A minibinder against a PemK/MazF family toxin

The binder covers a surface made mostly of loops on a type II toxin-antitoxin system toxin of the PemK/MazF family, from Micrococcales. An acidic tail at the toxin's C-terminus runs beside a patch of alanine and tyrosine side chains, offering charge, exposed backbone and some nonpolar surface. The structures here are computed rather than measured, so every effect on binding should be read as a prediction.

Target sequence: MDGYPGDYDGDPPLEWAPTPREPTPSPGEIVWARVPYEEDHTQGKDRPVLLIGRDGPWLLALQLTSVDHDLDEAQEASVGRYWIDIGSGGWDHRGRRSEVRVNRVVRVDPAAVRRDGAVLDEQLFVAVAEAVRAVARGREYDDDPV

Starting binder: SKAEKAERRYRNYLAYLRAQGVELTPLEEEVLREIAERGKMSPEFLRESVLEKAGEEEARRAAQ

Here is the predicted structure of the unmutated complex.
Amino acid sequence: MDGYPGDYDGDPPLEWAPTPREPTPSPGEIVWARVPYEEDHTQGKDRPVLLIGRDGPWLLALQLTSVDHDLDEAQEASVGRYWIDIGSGGWDHRGRRSEVRVNRVVRVDPAAVRRDGAVLDEQLFVAVAEAVRAVARGREYDDDPV
Amino acid sequence: SKAEKAERRYRNYLAYLRAQGVELTPLEEEVLREIAERGKMSPEFLRESVLEKAGEEEARRAAQ
């Protein structure tokens, strides 16, 4: 990921405005993108990500995973990773439940995403947005809104 | 269940604070349970949140 400008700092925009049938990916969609490792931005992994907004030419996104972190809460918290459950949907071909990381906003090049047309339900997006705000402000959030 | 998740979360939070050398009063433990029941919180904010909410409750009781 040479040329990655870094993760987004501060209060991100949190908009639900999916346009899965339009050429430009938009907030509310779940797309596939290369997500840099937090500790080494020259390396990364392809992951589904939830688009939440824009910062200039970049899309802002939150990574998803199918790994259940509820059983390892203390360990994840000790390394600064906070998650919210969003259930399953069209973004996971195996039908697995997914979690969204709510305390790391990554930048994604709109030209480099791969789209399947998956859209996060608006009510779940609102829950994710509230979790992002809550973590940033040291407040509790509902980690299993589904 | 939500109740089982909340109890597990409370125990994890309590263990985290104790590992950092924090001892809680009975009121502070009740506040920590309420935090765990409302949802997940980043552990780095636990101590401050517990002390703040417990202090507010003590002030409220003293004003009655």

The binder has 64 residues, so all higher numbers belong to the target. At the start, binder K5 and R9 in helix 1 and R38 in helix 2 form salt bridges with target carboxylates. The loop after helix 2 lies along the target's tail, and the beginning of helix 3 rests against target A77, Y82 and G138.

Trial 1. The starting binder receives K2R, P43F and K53E. K2 in helix 1 grazes target D142 and D144, P43 in helix 3 rests on A77 and Y82, and K53, further along, brushes E140. The calculation favors the variant, which becomes the running best. F43 packs against target A74 and A77 and makes a backbone hydrogen bond to Y82, while binder I35 and F45 gain packing. R2 has no lasting contact, and E53 sits near the like-charged E140. The added packing may outweigh that repulsion, though no mutation can be credited alone.

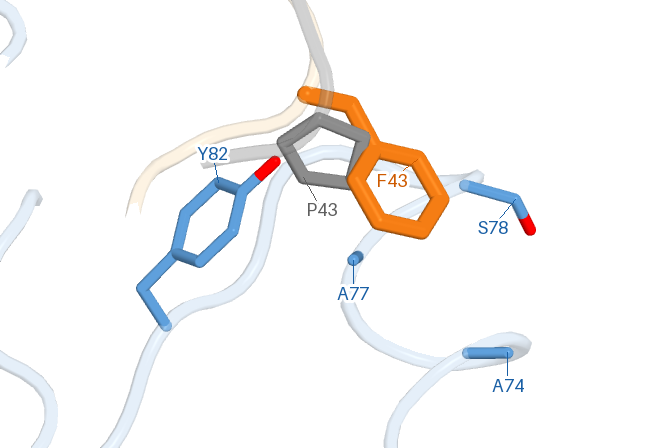
P43F beside target A74, A77, S78 and Y82, with the old side chain gray, the new one orange and target residues blue. These views use one predicted model apiece and draw its polar contacts as dashes; some don't hold up in repeat predictions, and the text doesn't count them.

Trial 2. S42P alters a loop serine that touches target Y82, and E53R replaces the glutamate near E140. Predicted affinity is higher, and both are carried forward. P42 packs on Y82 and V135, and binder E44 gains a hydrogen bond to Y82. R53 forms a salt bridge with E140, despite the nearby positive charge of target R139. Proline probably stiffens the loop, while arginine turns a repulsion into an attraction.

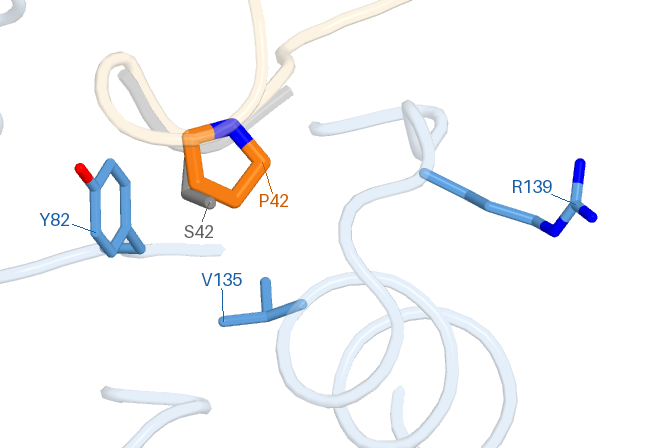
S42P with target Y82, V135 and R139.

Trial 3. The mutations are K5E, M41K and P42Y. K5 pairs with target D143 and D144, M41 lies on R139 and E140, and P42 on Y82 and V135. The result is a large predicted loss, with no reliable placement of the binder. There are no new contacts to read, but an acid facing the aspartates, a lysine beside R139 and a bulky ring replacing proline are all plausible liabilities.

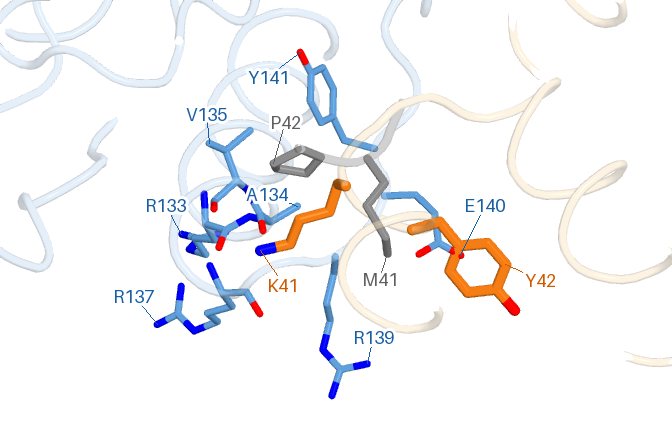
M41K and P42Y, laid onto the earlier design's pose, with target R133, A134, V135, R137 and R139 to Y141.

Trial 4. K5R, K40H and P42M are tried together. K5 and P42 start from the same contacts, while loop residue K40 packs on target E73, Y141 and D143, forms salt bridges with both acids and hydrogen-bonds to Y141 backbone to backbone. The variant is strongly disfavored by the calculation, and its docking is again uncertain. Both this trial and the previous one remove P42, which suggests a common cause without isolating it.

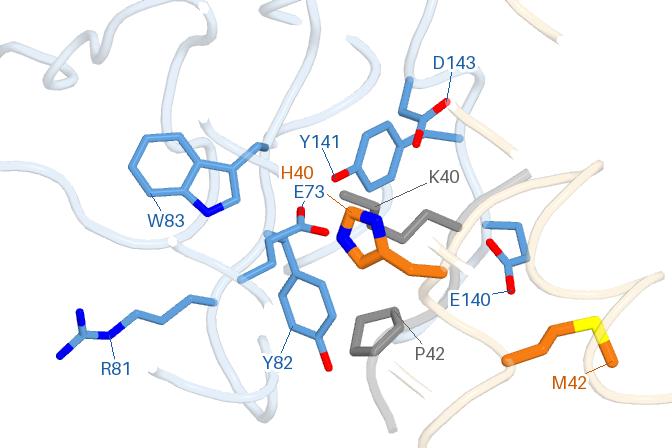
K40H and P42M with target E73, R81, Y82, W83, E140, Y141 and D143.

Trial 5. K40R, P42L and F43P change the lysine between target E73 and D143, the proline on Y82 and V135, and the phenylalanine on A74 and A77. The modelled interaction gets weaker, and the running best stands. R40 keeps its packing and reaches the backbone of E73, but lacks the lysine's salt bridges. L42 touches the same partners as proline, and P43 only skims Y82. Lost ion pairs and reduced packing may both contribute.

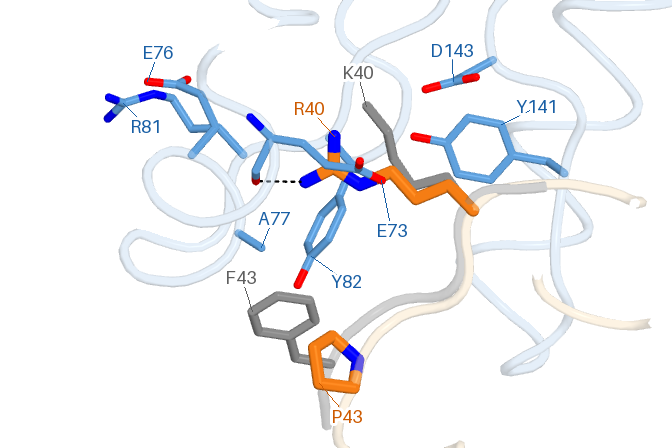
K40R and F43P with target E73, E76, A77, R81, Y82, Y141 and D143.

Trial 6. I35T and R38T put threonine at two helix 2 positions that pack on target E140, with R38 also supplying a salt bridge. The variant is predicted to bind more weakly. T35 loses steady contact, and T38 still touches E140 but has no charge to offer. This glutamate seems to suit neighbors that cover its carbon chain and balance its carboxylate.

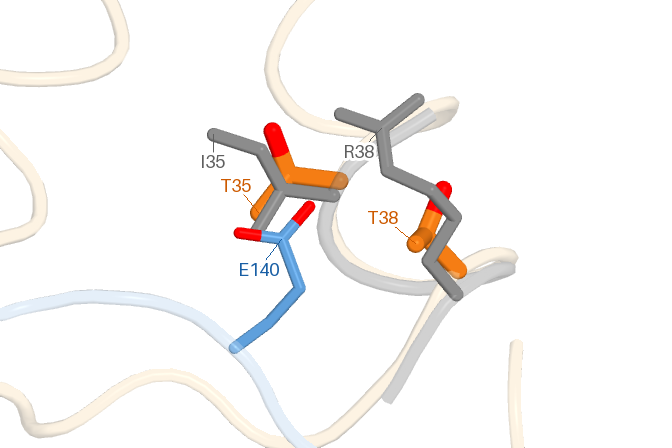
R38T and I35T with target E140.

Trial 7. The mutations are G39R, K40M and E44D. Loop residue G39 lightly touches target E140 and Y141, K40 pairs with E73 and D143, and E44 in helix 3 hydrogen-bonds to Y82. Predicted affinity is lower. R39 packs along E140 to D142, and M40 keeps the backbone bond to Y141, but the salt bridges at position 40 are gone. D44, one carbon shorter, no longer holds Y82. The extra packing apparently fails to repay the lost polar interactions.

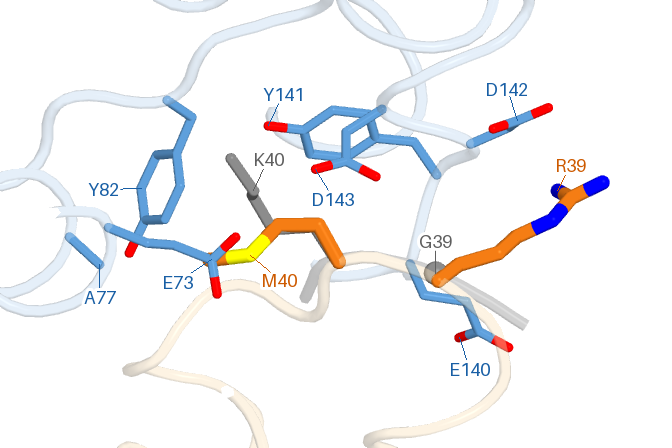
K40M and G39R with target E73, A77, Y82 and E140 to D143.

Trial 8. P42S and F43P restore the starting residues where proline meets target Y82 and V135 and phenylalanine meets A74 and A77. The modelled interaction gets much weaker. S42 keeps only Y82, P43 rests on A77 and Y82, and binder K40 loses its salt bridge to E73. The pair evidently matters in this setting, probably through both nonpolar contact and loop shape.

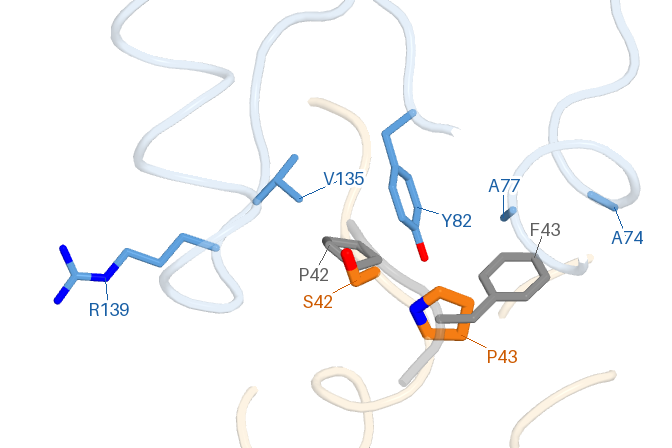
F43P and P42S with target A74, A77, Y82, V135 and R139.

Trial 9. K5E, F43D and E44L replace the lysine facing target D143 and D144, the ring on the alanines, and the glutamate bonded to Y82. A large predicted loss follows. E5 lies close to the like-charged D144, D43 and L44 hardly reach Y82, and binder K40 loses its salt bridges. Repulsion from the tail probably compounds the poorer fit around the tyrosine.

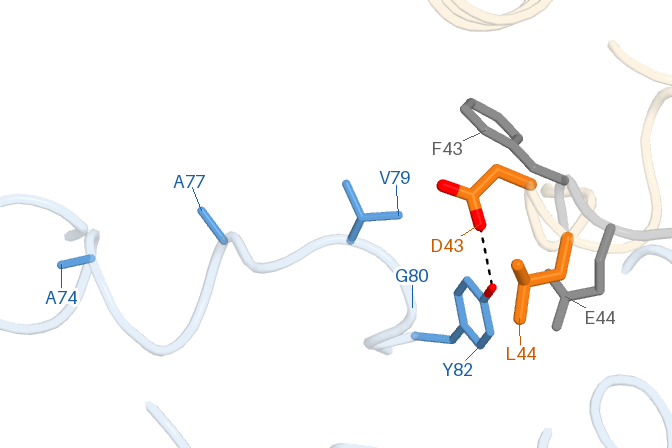
F43D and E44L with target A74, A77, V79, G80 and Y82.

Trial 10. The mutations are Y13N, K40H and F43P. Y13 in helix 1 has no regular target contact, K40 pairs with target E73 and D143, and F43 covers A74 and A77. The outcome is a predicted gain, and the variant becomes the running best. The binder shifts. H40 hydrogen-bonds to the backbone of target R81 and packs on R81, Y141 and D143, keeping the backbone bond to Y141. P43 also rests on R81, P42 trades V135 for Y141, and E44 and F45 settle on Y82. N13 stays off the target, so contacts reveal no role for it. K40H and F43P have each appeared in disfavored variants, suggesting that their value depends on their neighbors and this new seating.

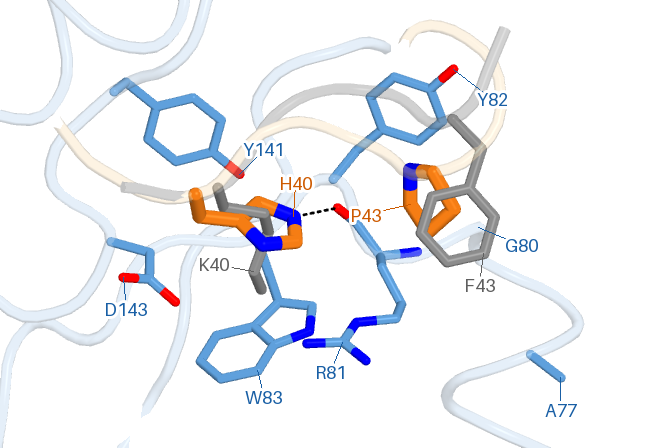
K40H and F43P with target A77, G80, R81, Y82, W83, Y141 and D143.

Trial 11. G39N adds a side chain to the glycine skirting target E140 and Y141, and R53K replaces the arginine paired with E140. The variant is predicted to bind far more weakly, and no trustworthy complex emerges. The turn may need glycine's backbone freedom, or lysine may be a poorer partner for E140 here, but the two cannot be separated.

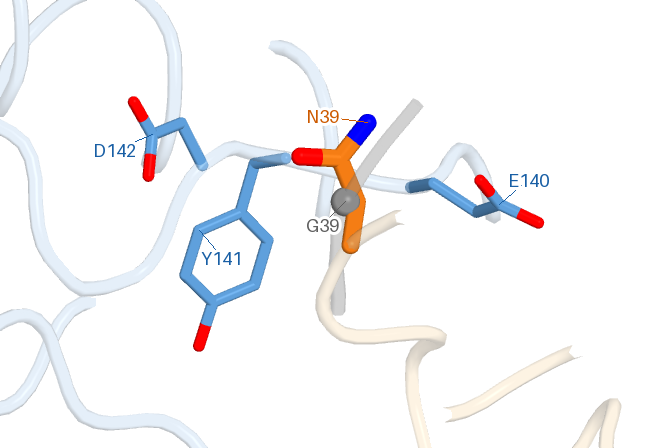
G39N with target E140, Y141 and D142.

Trial 12. R38M, E44M and R53Y replace both arginines paired with target E140 and the glutamate lying on Y82. The calculation disfavors the variant. M38 still packs on E140, Y53 scarcely meets it, and M44 has only a backbone hydrogen bond to Y82. Binder Y16 and Q20 find target G80 and S78, but these contacts seem not to compensate for leaving E140 without its salt bridges.

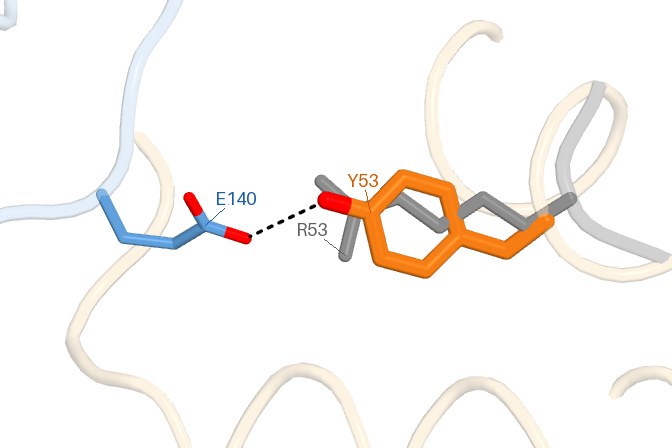
R53Y with target E140, the old binder laid onto the new pose.

Trial 13. The mutations are H40K, P42L and V50I. H40 sits against target R81, Y141 and D143, P42 against Y82 and Y141, and V50 in helix 3 has no stable target contact. Predicted affinity is much lower, and the binder cannot be placed with confidence. Lysine served in the earlier arrangement but may not suit this one, and replacing P42 once more accompanies a loss.

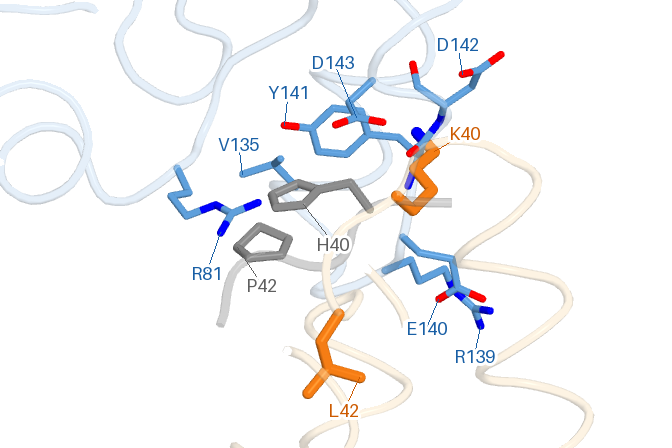
P42L and H40K, laid onto the earlier design's pose, with target R81, V135 and R139 to D143.

Trial 14. R9A, N12Q and F45W change the arginine paired with target D143, a helix 1 asparagine without steady contact, and the helix 3 ring on Y82, V135 and G138. The variant is strongly disfavored by the calculation. Q12 gains a hydrogen bond to target R81 and W45 keeps the same partners, but A9 loses contact, and binder K5, I35 and M41 give up interactions with the tail. A loosened hold on the tail is the likely cost.

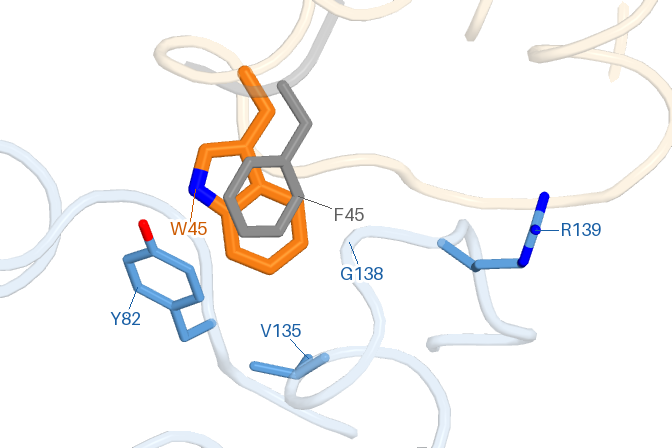
F45W with target Y82, V135, G138 and R139.

Trial 15. I35Y enlarges the residue on target E140, and F45L removes the ring on Y82, V135 and G138. This brings a large predicted loss and leaves the binding geometry unresolved. Tyrosine may crowd its site, or leucine may fill the nonpolar patch poorly, though no contacts are available to confirm either idea.

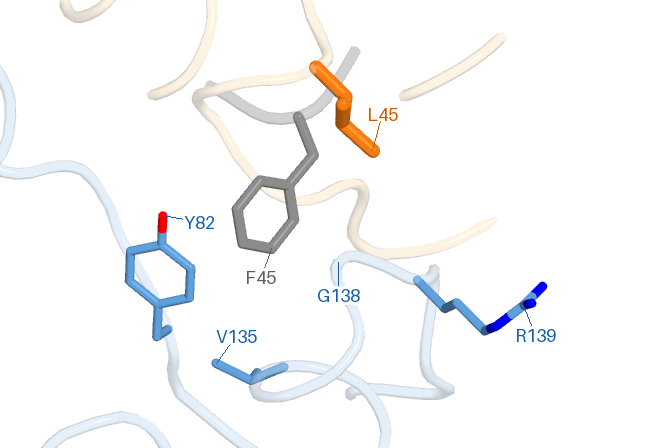
F45L with target Y82, V135, G138 and R139.

Trial 16. The mutations are K5E, I35V and E44N. K5 holds target D144 by a salt bridge and a hydrogen bond to its backbone, I35 packs on E140, and E44 on Y82. The modelled interaction gets much weaker. E5 loses contact, V35 only brushes E140, N44 grazes G80 and Y82, and binder R9 loses D143. Reversed charge and shorter side chains probably loosen several anchors together.

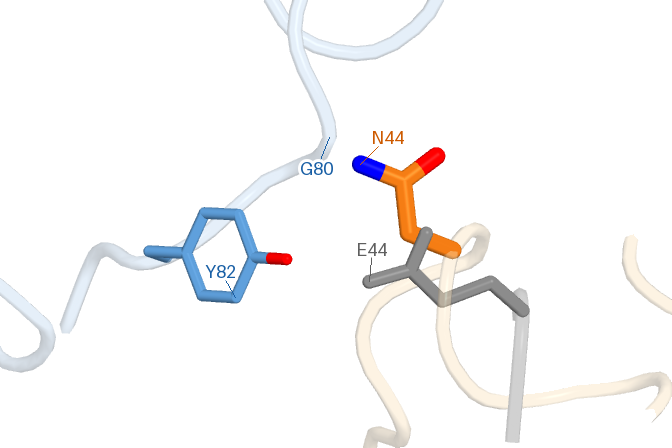
E44N with target G80 and Y82.

The best design overall comes from trial 10 and differs from the start by K2R, Y13N, K40H, S42P and K53R. It is predicted to bind far more tightly than the starting binder, with a confidently modelled interface.

Final binder: SRAEKAERRYRNNLAYLRAQGVELTPLEEEVLREIAERGHMPPEFLRESVLERAGEEEARRAAQ

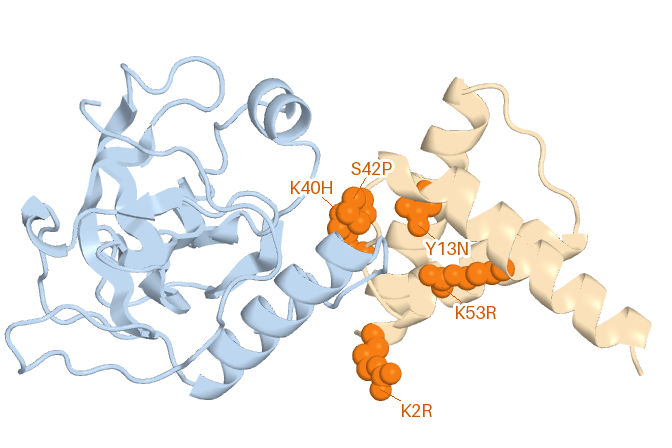
The final complex, with the target pale blue, the binder pale orange and side chains that differ from the start as orange spheres.

The predictions favor a binder that meets the acidic tail with positive charge: K5 and R9 against target D144 and D143, and R38 and R53 against E140. Nonpolar I35 and M41 pack on the same stretch. In the loop, they favor glycine at 39, a backbone bond from position 40 to target Y141, and proline at 42. Histidine at 40 and proline at 43 are favored as partners against target R81. Target Y82 is best served by a glutamate long enough to reach it from 44 and a phenylalanine at 45 that also covers V135 and G138.

The changes to avoid are an acid at 5, removal of the arginines facing the tail, shorter side chains at 35 or 44, and any replacement of P42. Because every trial combines mutations, these preferences are inferences about the whole interface rather than proven effects of single residues.